The target is the addiction module toxin RelE: MSKFALVNIDAVQGIQMFEKLVVDGVAPFDTFEDELEGKDRRSLEKIYFYMNEVANIRTLPNTKFKDITPRKENVKEYEFKEGNLRVYAIKKFGGKIIILGGYKNRQKQDLRKFRSLKEQYLNQEIEKTNKDEKSRTPKK

The starting nanobody, numbered sequentially along its chain: EVQLVESGGGLVQAGESLRLSCAASGSIASANQVGWYRQPPGKQREGVAAIFILNEKEYAESVKGRFAISKANAKNTVYLQMNSLRPEDTAVYYCKVRRDRTHYWGQGTQVTVSS

Co-folded model of the target and the binder:
Amino acid sequence: MSKFALVNIDAVQGIQMFEKLVVDGVAPFDTFEDELEGKDRRSLEKIYFYMNEVANIRTLPNTKFKDITPRKENVKEYEFKEGNLRVYAIKKFGGKIIILGGYKNRQKQDLRKFRSLKEQYLNQEIEKTNKDEKSRTPKK
Amino acid sequence: EVQLVESGGGLVQAGESLRLSCAASGSIASANQVGWYRQPPGKQREGVAAIFILNEKEYAESVKGRFAISKANAKNTVYLQMNSLRPEDTAVYYCKVRRDRTHYWGQGTQVTVSS
Repeated sequence: MSKFALVNIDAVQGIQMFEKLVVDGVAPFDTFEDELEGKDRRSLEKIYFYMNEVANIRTLPNTKFKDITPRKENVKEYEFKEGNLRVYAIKKFGGKIIILGGYKNRQKQDLRKFRSLKEQYLNQEIEKTNKDEKSRTPKK
Repeated sequence: EVQLVESGGGLVQAGESLRLSCAASGSIASANQVGWYRQPPGKQREGVAAIFILNEKEYAESVKGRFAISKANAKNTVYLQMNSLRPEDTAVYYCKVRRDRTHYWGQGTQVTVSS
């Protein structure tokens, strides 16, 4: 069973908080970033700019930032787009969580992985709440 | 080093109103976010309402139209007006202030809504 955590994205500062998902000590977004070269790395730089725009509550066209939430889904899903790159996020009150980076030509596969990680993370948050209630730790 | 103290919680019947207050020991005017979270019985803490530094407001869908957040910067106080209360609004309500990446939380105040 994977352990999940959230860490801040240092390159993104604004009114809303941007965090990235960490899975067993490694963020999938970091792995994705580390593998990029050339044009794709320059595309990711533009995606960081788009994240900063969203963090500061500025609008972007759907060609750059899009709500991709399925019907009846309670937790909003978003996609940042530039060139071959797609970066997937979910809504958190007061901000967003970056879960996964991927590619235009692997969208079906990447979306499936994104949604799997989203559900695992959300389920662990529910399980953590059940443990806290059992231990009765009311103050942090 | 901001300390937060909530007040105004209590027991009320469905349909009634409550007003929560949160007194801060320091300035809230420059905070990136001030707001309210709640923890219902057996559930994880969830966001309820927030005011961001540019005075933008965010509400949870379950409370839109019923709850209203406000602040008085001169008093370093954040308020939550809760109208048309429902049993599912029963929770411990926490005040939060965020400065950059630092989160300050209050001790919480119990709100119980009976049918």

Each structure and effect described here comes from a computed prediction of the complex, not from a measurement.

Problem 1. What does R101G, in the nanobody's CDR3, do to the starting design?

Solution. Predicted binding is greatly reduced. Arg101 forms a salt bridge with the target's Asp10, lies against Asn8 and hydrogen-bonds to the backbone of Ile9 and Val12. Glycine has no side chain to reach them, which may be why the mutant cannot be placed reliably. The starting design remains the incumbent, the best so far.

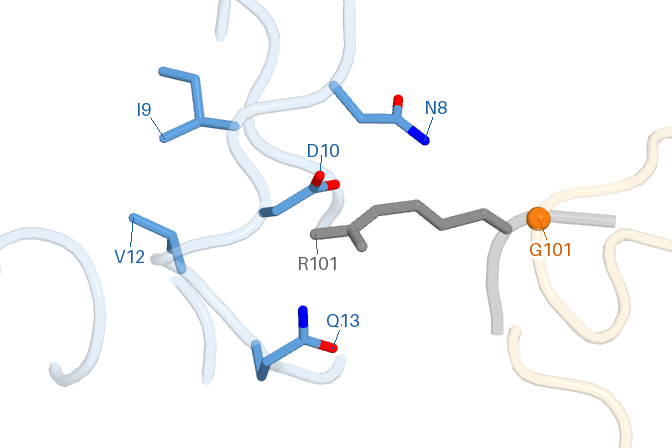
R101G beside target residues Asn8, Ile9, Asp10 and Val12, with the old side chain gray, the new residue orange and the target blue. Here and below, any dashes link polar atoms that lie close in one sampled model; some don't hold up in repeat predictions, and the text doesn't count them.

Problem 2. How does another CDR3 mutation, R98L, fare?

Solution. Computed binding goes down sharply, and the mutation is dropped. Arg98 rests on the target's Met17 and hydrogen-bonds to the backbone of Ile15. The leucine mutant has no dependable binding position, suggesting that hydrophobicity alone is not enough beside Met17.

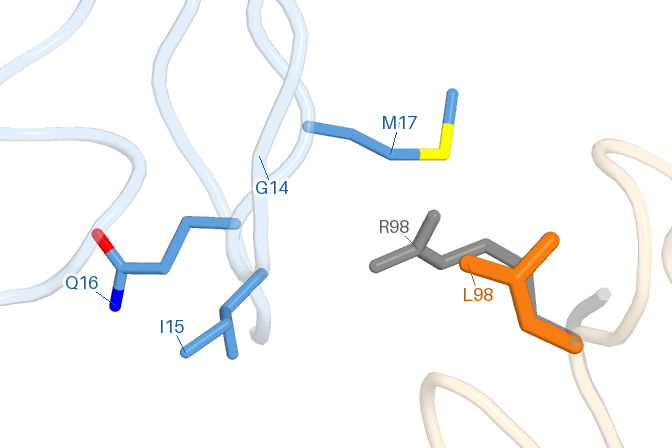
R98L laid onto the earlier design's pose, with target residues Gly14 to Met17.

Problem 3. What follows from enlarging a CDR3 ring with H103W?

Solution. The mutant is predicted to bind far more weakly. His103 touches the target's Met17, whereas tryptophan leaves the whole docking uncertain. The larger ring may be hard to accommodate in the original arrangement, and histidine stays.

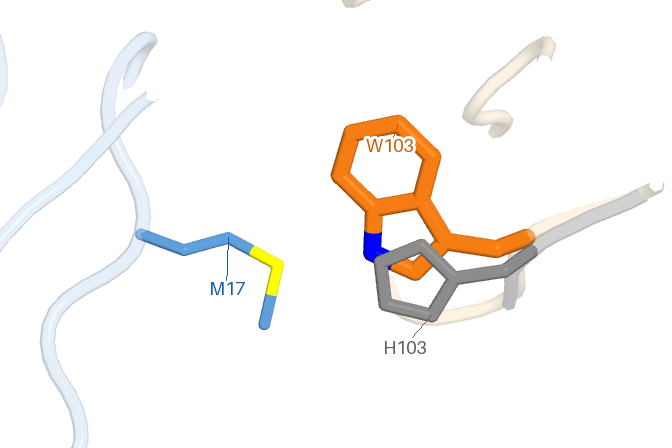
H103W laid onto the earlier design's pose, with the target's Met17.

Problem 4. In CDR2, F52I trades an aromatic side chain for a branched one. What happens?

Solution. This is expected to hurt badly. Phe52 lies against the target's Ile15 and Gly94, and no convincing complex emerges with isoleucine. A flat ring probably covers the exposed glycine backbone better, so the fit may depend on shape. Phe52 is retained.

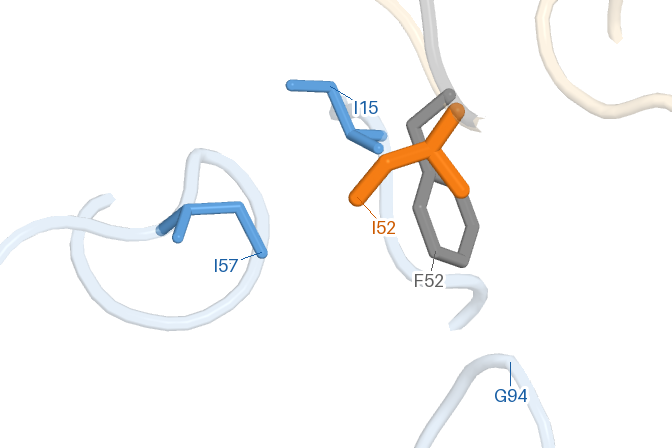
F52I with target residues Ile15, Ile57 and Gly94.

Problem 5. What is the effect of A50W, also in CDR2?

Solution. Computed binding falls steeply, leaving the incumbent in place. Ala50 already touches the target's Phe93 with just a methyl group. Tryptophan likely overfills that space, though the mutant's placement is too uncertain to show a clash.

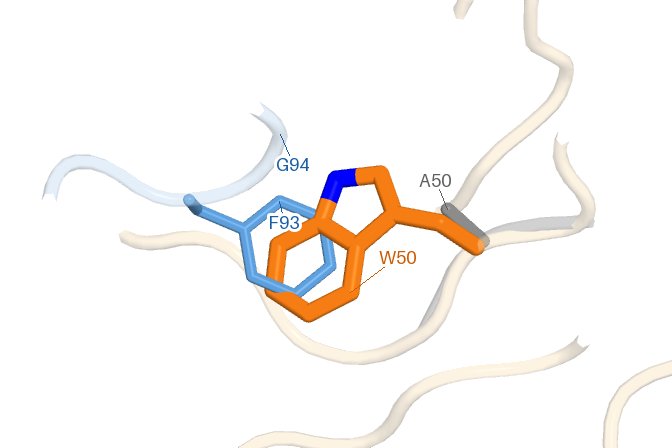
A50W laid onto the earlier design's pose, with target residues Phe93 and Gly94.

Problem 6. L54T puts a smaller, polar residue in CDR2. How does it compare?

Solution. Predicted binding is improved, and this mutant becomes the incumbent. Leu54 leans on the target's Ile15, while Thr54 only grazes Ile15 and Ile57. Elsewhere, the binder's Gln33 gains hydrogen bonds to the backbone of Ile15 and Gly94, its Phe52 reaches Gln16, and its Glu56 loses touch with Ile57. The smaller side chain may let its neighbors settle more favorably.

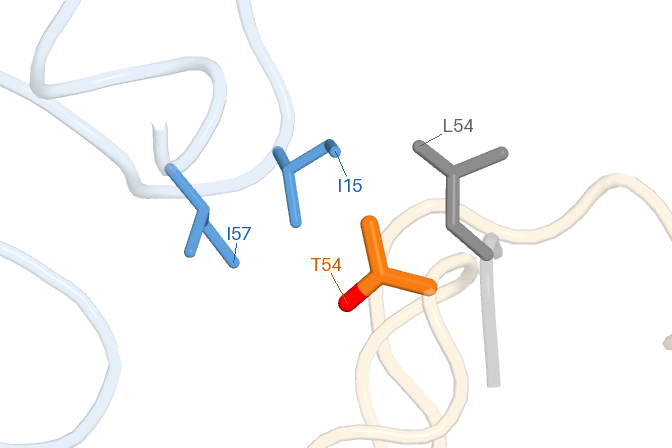
L54T with target residues Ile15 and Ile57.

Problem 7. Does D100Y in CDR3 change anything?

Solution. Computed binding goes down, so Asp100 stays. Aspartate and tyrosine alike only brush the target's Met17, and the contacts do not explain the loss.

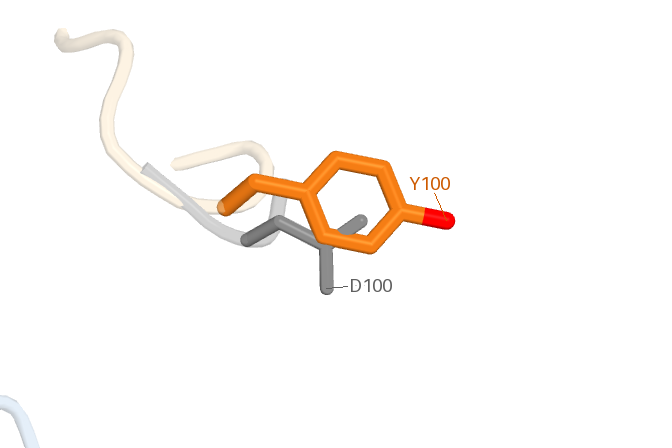
D100Y, with no target residue close enough to be drawn.

Problem 8. What happens when E58I makes a charged CDR2 position hydrophobic?

Solution. Much weaker binding is predicted, and the mutant is discarded. Glu58 forms a salt bridge with the target's Lys91, lies along Phe93 and hydrogen-bonds to the Gly94 backbone. Isoleucine's side chain can make neither polar interaction, a plausible reason why no reliable complex is found.

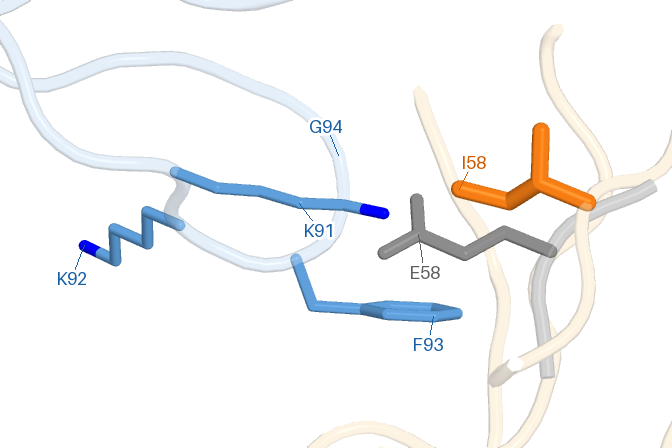
E58I with target residues Lys91 to Gly94.

Problem 9. Back in CDR3, how does R101P fare?

Solution. Predicted binding is reduced. In the incumbent, Arg101 meets the target's Asn8 and pairs with Asp10, whereas proline makes no lasting contact. The binder also loses Gln33's hydrogen bonds and Phe52's contact with the target's Gln16, so the disturbance appears to spread beyond CDR3. Arginine is kept.

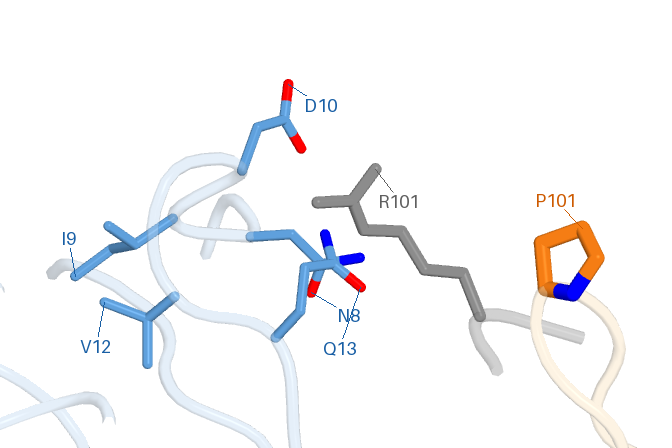
R101P with target residues Asn8, Ile9, Asp10 and Val12.

Problem 10. What do R98Q and H103W do together in CDR3?

Solution. The pair is expected to hurt severely, and neither mutation is kept. Arg98 hydrogen-bonds to the target's backbone at Gly14 and Ile15 and rests on Met17, but Gln98 scarcely reaches Ile15 or Met17. Trp103 sits against Met17, which His103 only skims in this incumbent, and the binder shifts. Blame cannot be divided, although H103W alone is predicted to damage the starting design.

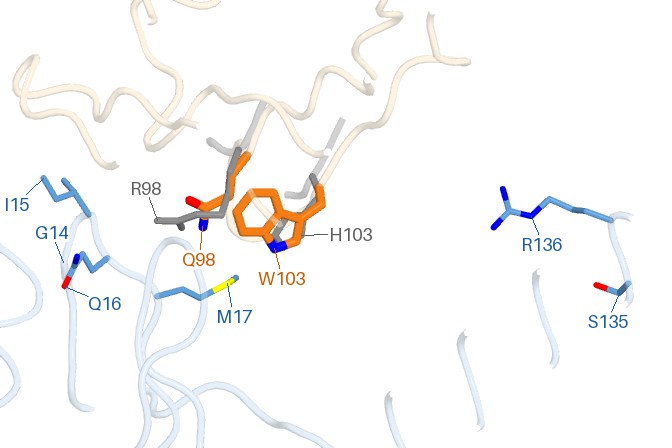
R98Q and H103W with target residues Gly14 to Met17, Ser135 and Arg136.

Problem 11. What about an aromatic residue in CDR3, through R98Y?

Solution. Computed binding goes up, giving a new incumbent. Tyr98 gives up arginine's hydrogen bonds to the target backbone but stays against Met17. The binder shifts, bringing its Asn32 onto the target's Ile15 and taking its Phe52 off Gln16. A broad ring may suit methionine better than leucine or glutamine does, although those mutants also differ at other positions.

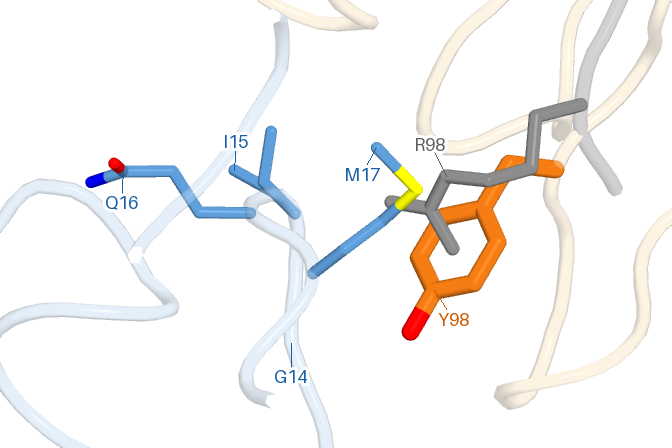
R98Y with target residues Gly14 to Met17.

Problem 12. How does the polar substitution I53Q in CDR2 perform?

Solution. Predicted binding is essentially unchanged, and the incumbent stands. Both residues touch the target's Ile15, with glutamine's methylene groups perhaps standing in for isoleucine.

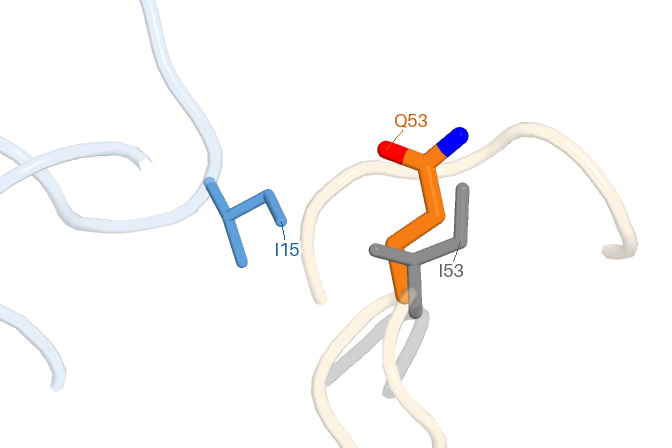
I53Q with the target's Ile15.

Problem 13. What if A50N and I53Q are combined in CDR2?

Solution. This mutant is predicted to bind more tightly, and both mutations carry forward. Asn50 keeps alanine's contact with the target's Phe93, and Gln53 stays on Ile15. The binder repositions, and its Thr54 now sits against the target's Ile57. Since I53Q alone is neutral, A50N seems responsible, either by itself or in concert with it. Asparagine may fill a space too tight for tryptophan.

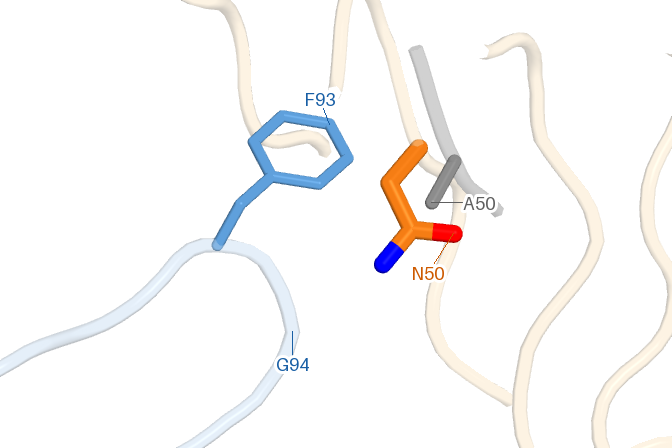
A50N with target residues Phe93 and Gly94.

Problem 14. What does N32T do in CDR1?

Solution. It reduces predicted binding, so Asn32 stays. Either residue touches the target's Ile15, and the binder's Phe52 even regains its contact with Gln16. These contacts offer no clear reason for the decline.

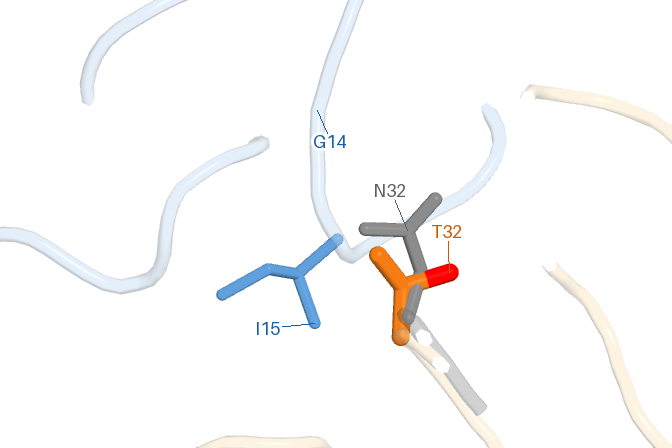
N32T with target residues Gly14 and Ile15.

Problem 15. K96R swaps one positive CDR3 residue for another. What results?

Solution. Computed binding stays about level, and the mutation is not adopted. Lysine and arginine both make only glancing contact with the target's Met17. The binder's Arg101 gains a hydrogen bond to the target's Val12 backbone, with no evident benefit.

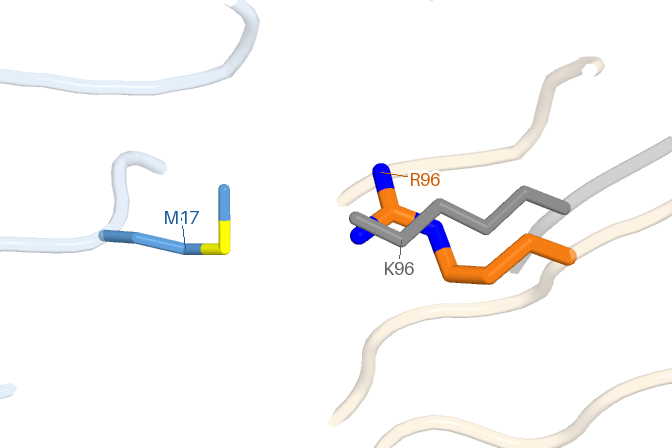
K96R with the target's Met17.

The best design overall carries A50N, I53Q, L54T and R98Y, and is predicted to bind far more tightly than the start, with a confidently modelled interface: EVQLVESGGGLVQAGESLRLSCAASGSIASANQVGWYRQPPGKQREGVANIFQTNEKEYAESVKGRFAISKANAKNTVYLQMNSLRPEDTAVYYCKVYRDRTHYWGQGTQVTVSS

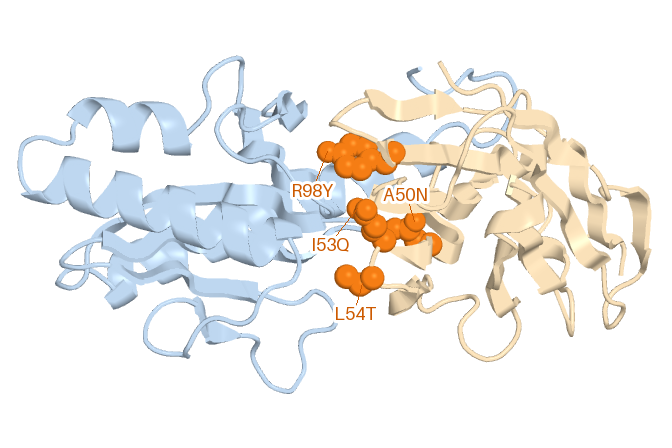
The whole final complex, with the target pale blue, the binder pale orange and side chains that differ from the start as orange spheres.

Against RelE, the predictions favor a binder that covers the target's Ile15, Met17 and Phe93 while satisfying nearby charges and backbone groups. Aromatic rings are preferred at binder position 52, against Ile15, Ile57 and Gly94, and at position 98, against Met17. The favored charged residues are Glu58, paired with the target's Lys91, and Arg101, which reaches the loop around Asp10 and ends up hydrogen-bonded to its backbone. The binder's Gln33 bonds to the target backbone and its framework Tyr37 touches Phe93, though neither is tested by mutation.

Around these, the predictions favor modest polar side chains on the binder: asparagine at 32 and 50, threonine at 54 and histidine at 103. Position 53 accepts isoleucine or glutamine, and 96 accepts lysine or arginine. They argue against tryptophan at 50 or 103, isoleucine at 52 or 58, leucine at 98, glycine or proline at 101, threonine at 32 and tyrosine at 100. Even beside the target's hydrophobic residues, fit appears to matter more than added bulk or hydrophobicity.